# Mutation by mutation: a nanobody on a Se/S carrier protein-like domain

The target is a putative Se/S carrier protein-like domain-containing protein from Thermodesulfatator, and the sequence below may be one domain of it. The binder is a nanobody, a single antibody domain that usually grips its target with three loops, CDR1, CDR2 and CDR3. Every structure and every outcome described here was computed, not measured in a lab, so whether any of these designs really binds is unknown.

Target sequence: MKVILLFPSIHYVLKAEKILKKEGVNLDLVPVPKEISSDCGMALEIKKDDLPLALKTLASKNLKPSSCQEKTPQGYQEVIL

Starting design: QVQLQESGGGLVQAGGSLRLSCVASGRTSYLDVNVWFRQAPGKERKFVAAILGGDTFYAESVKGRFTISRDNAKNTVHLQMNSLKPEDTAVYYCHSENEEKDEKYWGKGTQVTVSS

This is the structural model for those sequences.
């Protein structure tokens, strides 16, 4: 199960990627899916099981995704942060 | 409106080099973020490299082999691709954003094919 983390800009996406890679979180940088409205065109994809660690790690650097979306068989569904 | 045009793709043997260019034309302000993505056949489009405010970022699979750079005078972004491997075969897309105006631009892509 995968989730995507949305941020207000590509600058924040790239900052978050660097922080999470340093913590050992496996991730991909991907275009925001066309089904999702977002302020920028790139997002950060991780396993759902890594979400608690990812959020804790980002928070320690004063960084918070603007939204988190889970890919389901029916499309994308917002995960309450 | 901004238009992005990629060039420099082609067929190359493994171990070879290519230099991709992405030229921005039209009303060109605030395109401070430039990204290369690539899409292999049957795969999703994935990040390759980005340049933002003088800082550069690379996918792990291309670190040490690819170099992104920007020529602001010519509104051009380059991707120097060295030590090419067959797994680098993909259509390479240039992407740029104007974050203030919520404008996102994509080029049409340029094919890179690396033969063994």
């Amino acid at each position: 199960m995968k989730v995507i983390l949305l941020f207000p800009s590509i600058h924040y996406v790239l900052k978050a990627e660097k922080i999470l890679k340093k913590e050992g979180v496996n991730l991909d940088l991907v275009p925001v899916p066309k089904e999702i409205s977002s302020d920028c065109g790139m997002a950060l994809e991780i396993k759902k099981d890594d979400l608690p660690l990812a959020l804790k790690t980002l928070a320690s650097k004063n960084l918070k995704p603007s939204s988190c979306q889970e890919k389901t068989p029916q499309g994308y569904q917002e995960v309450i942060l | 409106q901004v238009q992005l045009q990629e060039s420099g793709g082609g067929l190359v043997q493994a171990g070879g080099s290519l230099r991709l260019s992405c030229v921005a034309s039209g009303r060109t302000s605030y395109l401070d973020v430039n990204v290369w993505f690539r899409q292999a056949p049957g795969k999703e489009r994935k990040f390759v490299a980005a340049i933002l405010g003088g800082d550069t970022f690379y996918a792990e699979s291309v670190k040490g082999r690819f170099t992104i750079s920007r020529d602001n005078a010519k509104n051009t972004v380059h991707l120097q691709m060295n030590s090419l491997k067959p797994e680098d075969t993909a259509v390479y897309y240039c992407h740029s954003e104007n974050e203030e105006k919520d404008e996102k631009y994509w080029g049409k892509g340029t094919q890179v094919t690396v033969s063994s």

Both chains are numbered sequentially from their first residue, so the nanobody numbers do not follow a standard antibody scheme.

In its predicted pose, the starting design sat against one helix of the target and the strands and loops beside it. From CDR1, V33 touched I10 of the target. From CDR2, L52 lay against H11 and F57 against L14, both on the same target helix. The binder's framework covered the neighboring strands: F37 contacted V30, P31 and M42, F47 contacted L14, L29 and M42, and R45 and W106 both rested on P31. Two salt bridges lay further out, from the binder's K46 to D28 and from its E60 to K21. CDR3 supplied most of the polar contacts. E97 touched I10 and C40 and hydrogen-bonded to the backbone of G41, E99 reached S9 and the backbone of I10, and K104 touched C40 and hydrogen-bonded to the backbone of S38. Each variant below was built on the working design, meaning the best one so far.

1. The first variant carried F57->W, in CDR2. Assessed with this mutation, the binder was predicted to perform about as well as the working design, which stayed as it was. F57 had touched only L14 on the target helix. W57 kept that contact, added E17 and K18, and formed side-chain hydrogen bonds to E17 and to the backbone of L14. Tryptophan is larger than phenylalanine and has an N-H group, which probably explains the wider reach. The extra contacts brought no predicted gain here.

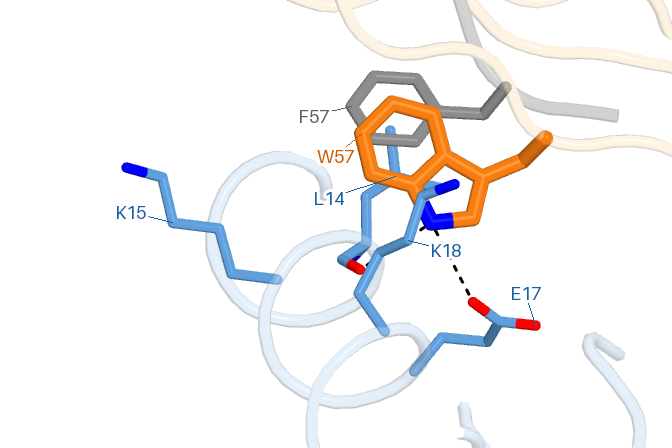
Close-up of F57->W, with the old side chain in gray, the new one in orange and target residues L14, K15, E17 and K18 in blue. Dashes in these pictures mark polar contacts in a single prediction; the description keeps to bonds found in a majority of the models.

2. The next variant carried E97->I, in CDR3. With it in place, predicted binding fell, and the working design was kept. E97 had rested on I10 and C40 while its side chain hydrogen-bonded to the backbone of G41. The model could not place I97 reliably, so its new contacts cannot be read. A likely reason for the drop is that isoleucine's side chain is purely hydrocarbon and cannot make that hydrogen bond.

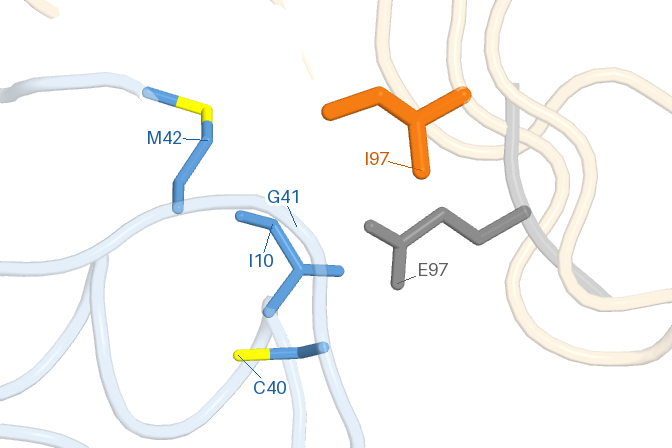
Close-up of E97->I, with target residues I10, C40, G41 and M42.

3. This variant combined V35->I in CDR1, L52->R in CDR2, and H95->N and D102->E in CDR3. When all four were applied, contact with the target was expected to weaken greatly, and the working design did not change. Before, L52 had rested on H11, while V35 only grazed I10 and M42, H95 grazed I10 and G41, and D102 grazed S38 and D39. None of the four new side chains was placed with any certainty. Putting a charged arginine where a greasy leucine had been may have contributed, but nothing here separates the four mutations.

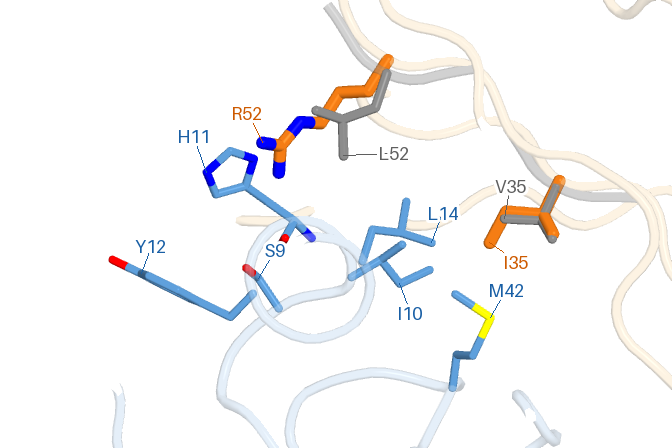
Close-up of L52->R and V35->I, with the variant laid onto the earlier design's pose and target residues S9, I10, H11, Y12, L14 and M42.

4. The fourth variant returned to CDR2 with F57->Y. Against the working design it was predicted to tie, more or less, so nothing was carried forward. F57 had lain against L14 of the target, and Y57 did the same. The two side chains differ by a single hydroxyl group, and with the aromatic ring still on L14, a similar result is unsurprising.

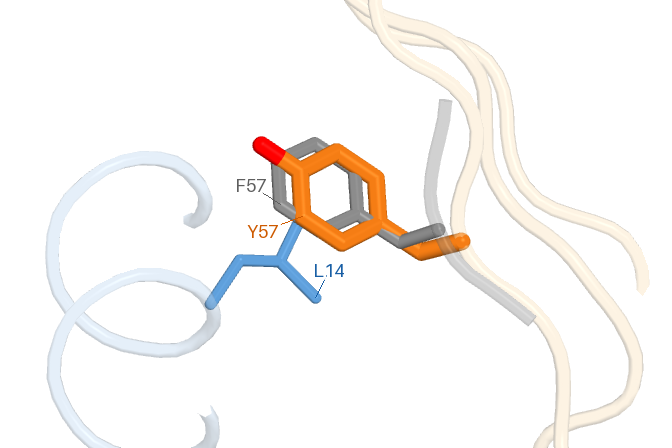
Close-up of F57->Y, with target residue L14.

5. Next came E97->M, in CDR3. Assessed with this mutation, the binder was predicted to do worse than the working design, which was retained. M97 kept the contact with I10 but lost both C40 and the hydrogen bond to the backbone of G41. K104, also in CDR3, lost its contact with C40 and its hydrogen bond to the backbone of S38. Small gains appeared elsewhere, with V35 reaching M42, F57 reaching K18 and E99 reaching I10. As with isoleucine, the probable cost was losing glutamate's charged, hydrogen-bonding group.

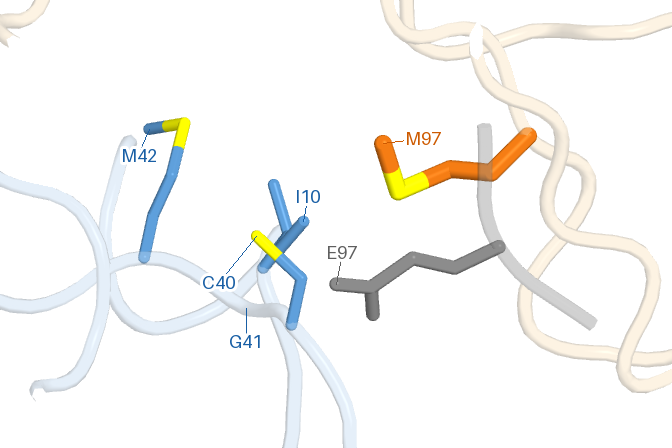
Close-up of E97->M, with target residues I10, C40, G41 and M42.

6. This variant carried K104->F, near the end of CDR3. With it in place, predicted binding rose, and the variant became the new working design. K104 had touched C40 and hydrogen-bonded to the backbone of S38. F104 gave up that bond and spread over D39, C40 and G41 in the same target loop. V35 now reached M42, A50 reached L14 and H95 reached G41, while E97 lost its contacts with C40 and G41. The likely benefit is that a broad aromatic ring covers more of this loop than lysine's slender chain.

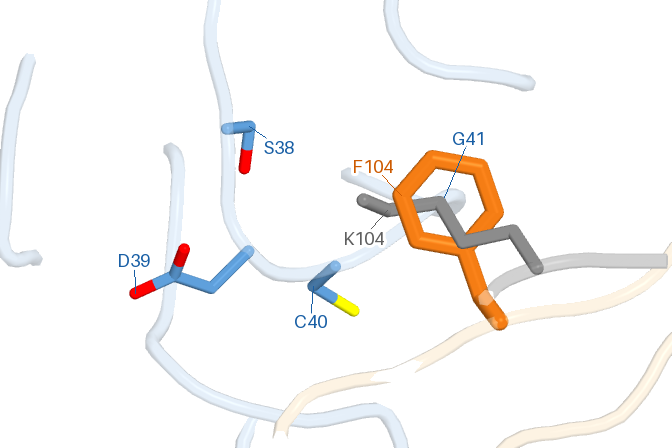
Close-up of K104->F, with target residues S38, D39, C40 and G41.

7. F57->W was then made again, this time alongside F104. When it was applied, contact with the target was expected to weaken, and the working design stood. F57 had by now been touching L14 and K18. W57 held L14, gained E17 and a hydrogen bond to the backbone of L14, but lost K18. Elsewhere, E97 regained C40 and its bond to the backbone of G41 but lost S9, V35 lost I10, and H95 lost G41. The losses around CDR1 and CDR3 may have outweighed what the larger ring gained.

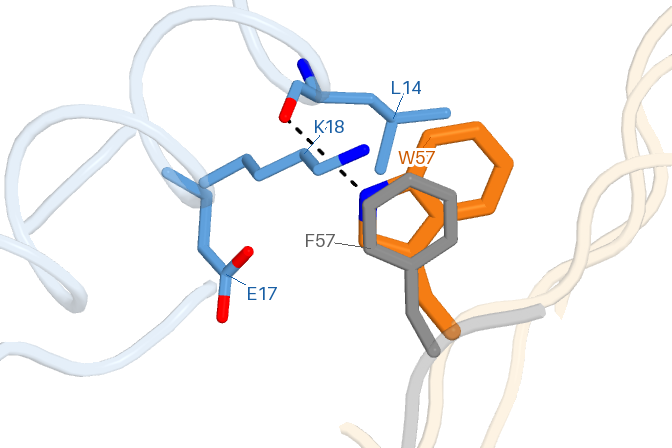
Close-up of F57->W, with target residues L14, E17 and K18.

8. F57->Y was also made again on the new working design. Against that design, it was predicted to lose on binding by a wide margin, and it was dropped. F57 had been resting on L14 and K18, whereas the model gave Y57 no dependable position. The contacts therefore do not explain why a swap that had made little difference before now looked so costly.

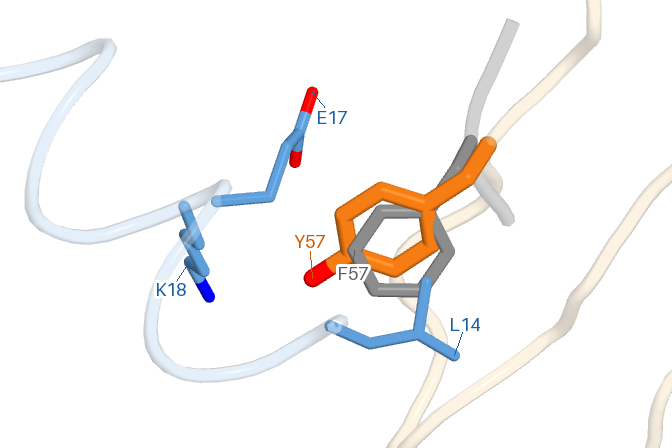
Close-up of F57->Y, with target residues L14, E17 and K18.

9. Another variant at the same CDR2 position carried F57->I. Assessed with this mutation, the binder was predicted to fall far behind the working design, which remained in place. I57 touched the same two target residues as F57, L14 and K18, so its own contacts do not account for the drop. The changes lay elsewhere: V35 lost I10, H95 exchanged G41 for M42, and E97 exchanged S9 for C40, while F47 gained M42.

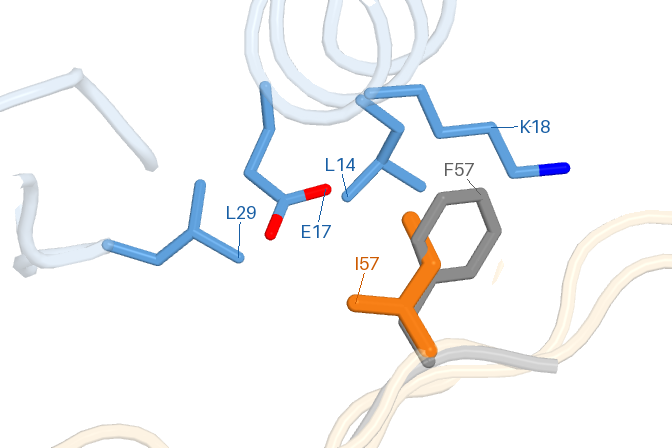
Close-up of F57->I, with target residues L14, E17, K18 and L29.

10. Attention returned to CDR3 with E97->H. With this mutation in place, predicted binding fell, and the working design was kept. Since F104 had arrived, E97 had been resting on S9 and I10, with its side chain hydrogen-bonded to the backbone of I10. H97 did no more than brush H11, and the framework's R45 lost its contact with P31. Histidine is polar too, but it lacks glutamate's negatively charged group, which may be what this spot needs.

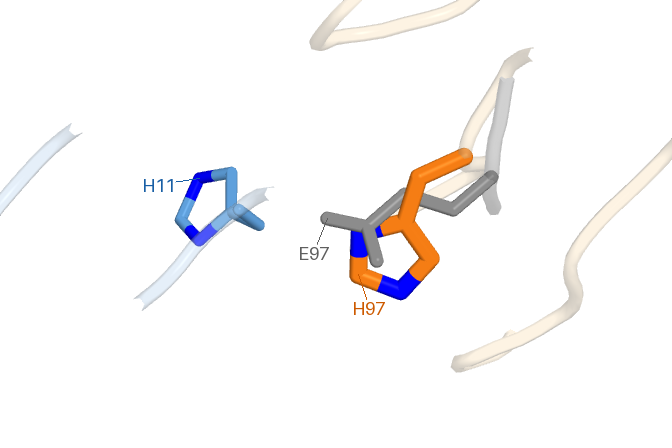
Close-up of E97->H, with the old binder laid onto the new pose and target residue H11.

11. This variant combined T28->L and V33->P in CDR1, F57->W in CDR2 and E99->V in CDR3. When all four were applied, contact with the target was expected to strengthen greatly, and the variant became the new working design. W57 now touched L14, E17, K18 and L29 and hydrogen-bonded to E17. P33 stayed on I10, as V33 had. Position 28 had no steady contact before or after, and V99 gave up E99's contact with S9 and its hydrogen bond to H11. H95 gained I10 and a hydrogen bond to the backbone of G41, F47 gained M42, and the binder's D102 no longer sat close to the like-charged D39. On the other side, F37 lost V30 and F104 lost G41. W57's wide contact is a plausible contributor, but the same mutation alone had not helped, so the credit belongs to the set.

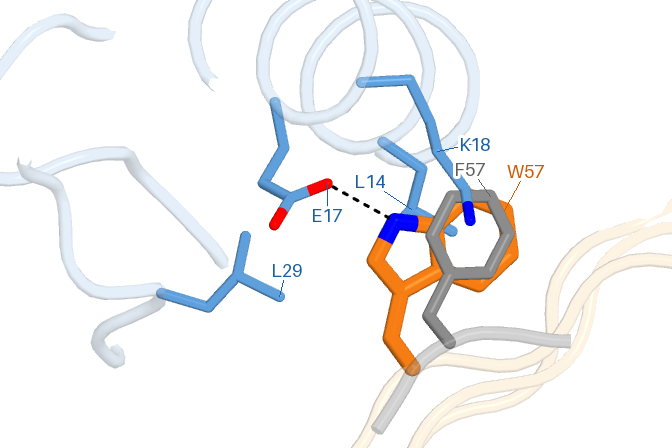
Close-up of F57->W, with target residues L14, E17, K18 and L29.

12. The next variant carried A50->Y, in CDR2. Against the working design, it was predicted to lose heavily on binding, and it was not carried forward. A50 had rested against L14 of the target. The model could not settle on a position for Y50. Tyrosine is far bulkier than alanine, so the likely problem is a lack of room between the binder and the helix.

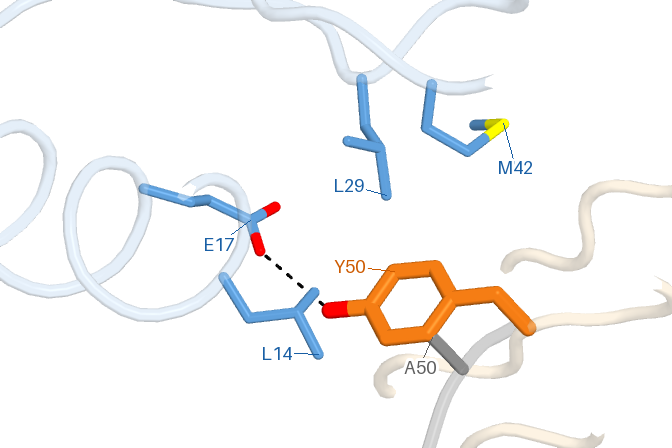
Close-up of A50->Y, with target residues L14, E17, L29 and M42.

13. Four CDR3 mutations came together here: H95->F, S96->Y, E97->A and F104->E. Assessed with all of them, the binder was predicted to do far worse than the working design, which was retained. F95 kept I10 but lost G41 and the hydrogen bond to its backbone. A97 only skimmed I10, where E97 had touched S9 and I10 and hydrogen-bonded to S9 and to the backbones of I10 and H11. E104 made a hydrogen bond to the backbone of G41 but lost F104's contacts with S9, I10, D39 and C40. Y96 found no steady partner. The loss of so much CDR3 contact probably explains the fall, though the four mutations cannot be ranked.

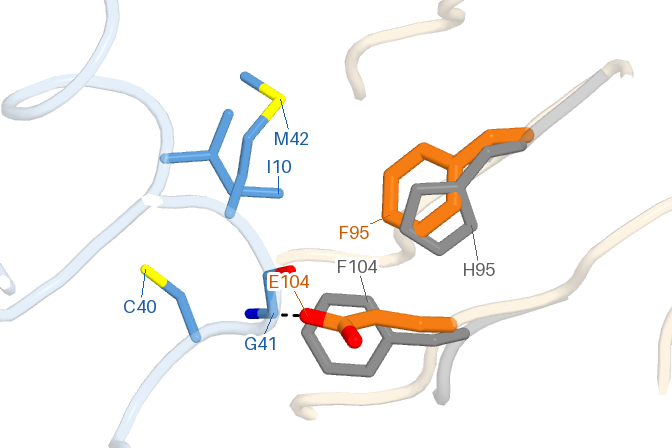
Close-up of F104->E and H95->F, with the old binder laid onto the new pose and target residues I10, C40, G41 and M42.

14. The following variant carried L52->V, in CDR2. With it in place, predicted binding fell, and the working design did not change. L52 had rested firmly on H11 and L14, while V52 only skimmed them. P33 gained contact with H11, E97 a hydrogen bond to H11, and W106 contact with G41, but these did not make up the difference. Valine is shorter than leucine, which probably left the helix less well covered.

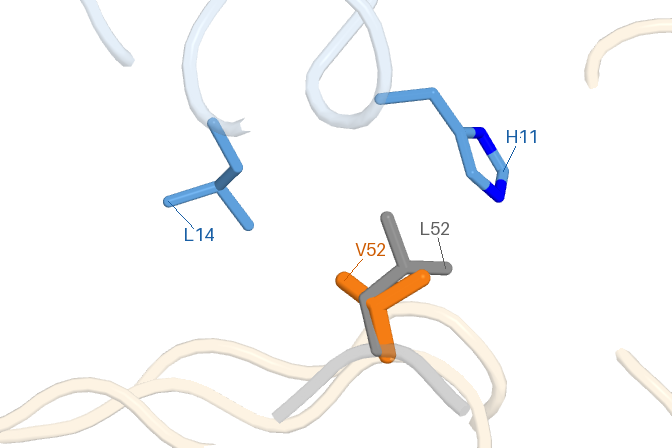
Close-up of L52->V, with target residues H11 and L14.

15. This variant carried N34->A, in CDR1. When it was applied, contact with the target was expected to strengthen, and the variant became the new working design. Neither N34 nor A34 had a steady contact with the target, and no other contact changed notably. The interface therefore offers no explanation for the predicted gain.

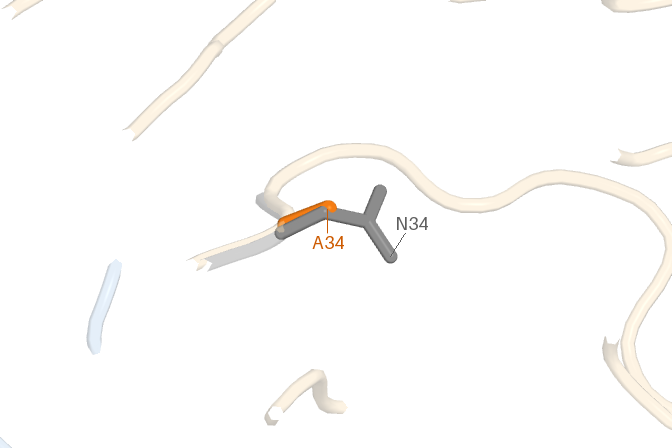
Close-up of N34->A, where no target residue is close enough to be drawn.

16. This variant carried F104->V, in CDR3. Against the working design, it was predicted to lose on binding by a large margin, so the working design stood. F104 had covered S9, I10, D39 and C40. V104 only skimmed D39, C40 and G41. H95 also lost its hydrogen bond to the backbone of G41, W57 lost L29 and F47 lost M42. Valine is much smaller than phenylalanine and has no ring, so it probably cannot fill the space between these two parts of the target.

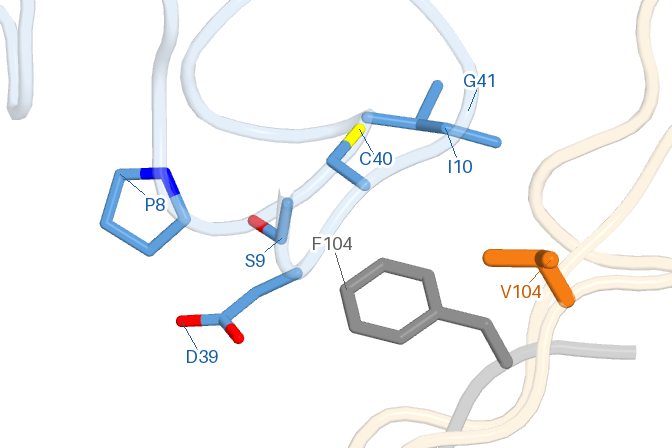
Close-up of F104->V, with target residues P8, S9, I10, D39, C40 and G41.

The overall best was the design that took on N34->A. It differs from the starting design by T28->L, V33->P, N34->A, F57->W, E99->V and K104->F, and it was predicted to bind far better than the start.

Final design: QVQLQESGGGLVQAGGSLRLSCVASGRLSYLDPAVWFRQAPGKERKFVAAILGGDTWYAESVKGRFTISRDNAKNTVHLQMNSLKPEDTAVYYCHSENVEKDEFYWGKGTQVTVSS

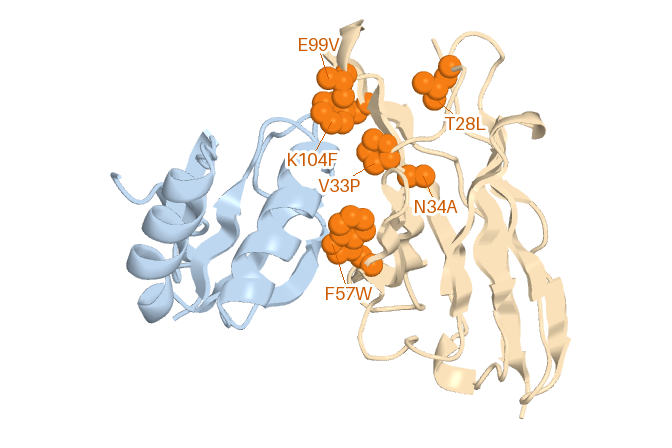
The whole final complex, with the target in pale blue, the binder in pale orange and the side chains that differ from the start as orange spheres.

What does this target want from a binder? The predictions favor a mostly greasy surface laid along the helix from I10 to K18, with a few well-placed polar groups at its edge. Position 104 favors a large aromatic side chain that can cover S9, I10, D39 and C40. Phenylalanine improved on lysine there, and valine alone was much worse. Position 97 favors glutamate, whose side chain can hydrogen-bond to the target's backbone near I10. Isoleucine, methionine and histidine each looked worse, and alanine also fared badly, though only in company with other mutations.

In CDR2, position 52 favors leucine against H11 and L14. Valine was too small, and arginine appeared only in a group that did badly. Position 50 favors something as small as alanine, since tyrosine was predicted to be very costly. Position 57 depends on its surroundings. Tryptophan reached L14, E17, K18 and L29 in the best design, yet it had tied or lost when introduced alone, so its value seems to rely on its neighbors. Tyrosine and isoleucine both did very poorly there once F104 was in place.

Other lessons are less certain. H95, with its hydrogen bond to the backbone of G41, looks useful but was only ever changed alongside other residues. The same caution applies to L28, P33 and V99, and the gain from A34 remains unexplained. The framework residues F37, R45 and F47, which cover P31, L29 and M42, were never varied, so they are best kept by default rather than by proof. Overall, the predictions advise against shrinking the side chains that cover the helix, crowding position 50, or trading E97 for a residue that cannot keep its hydrogen bonds.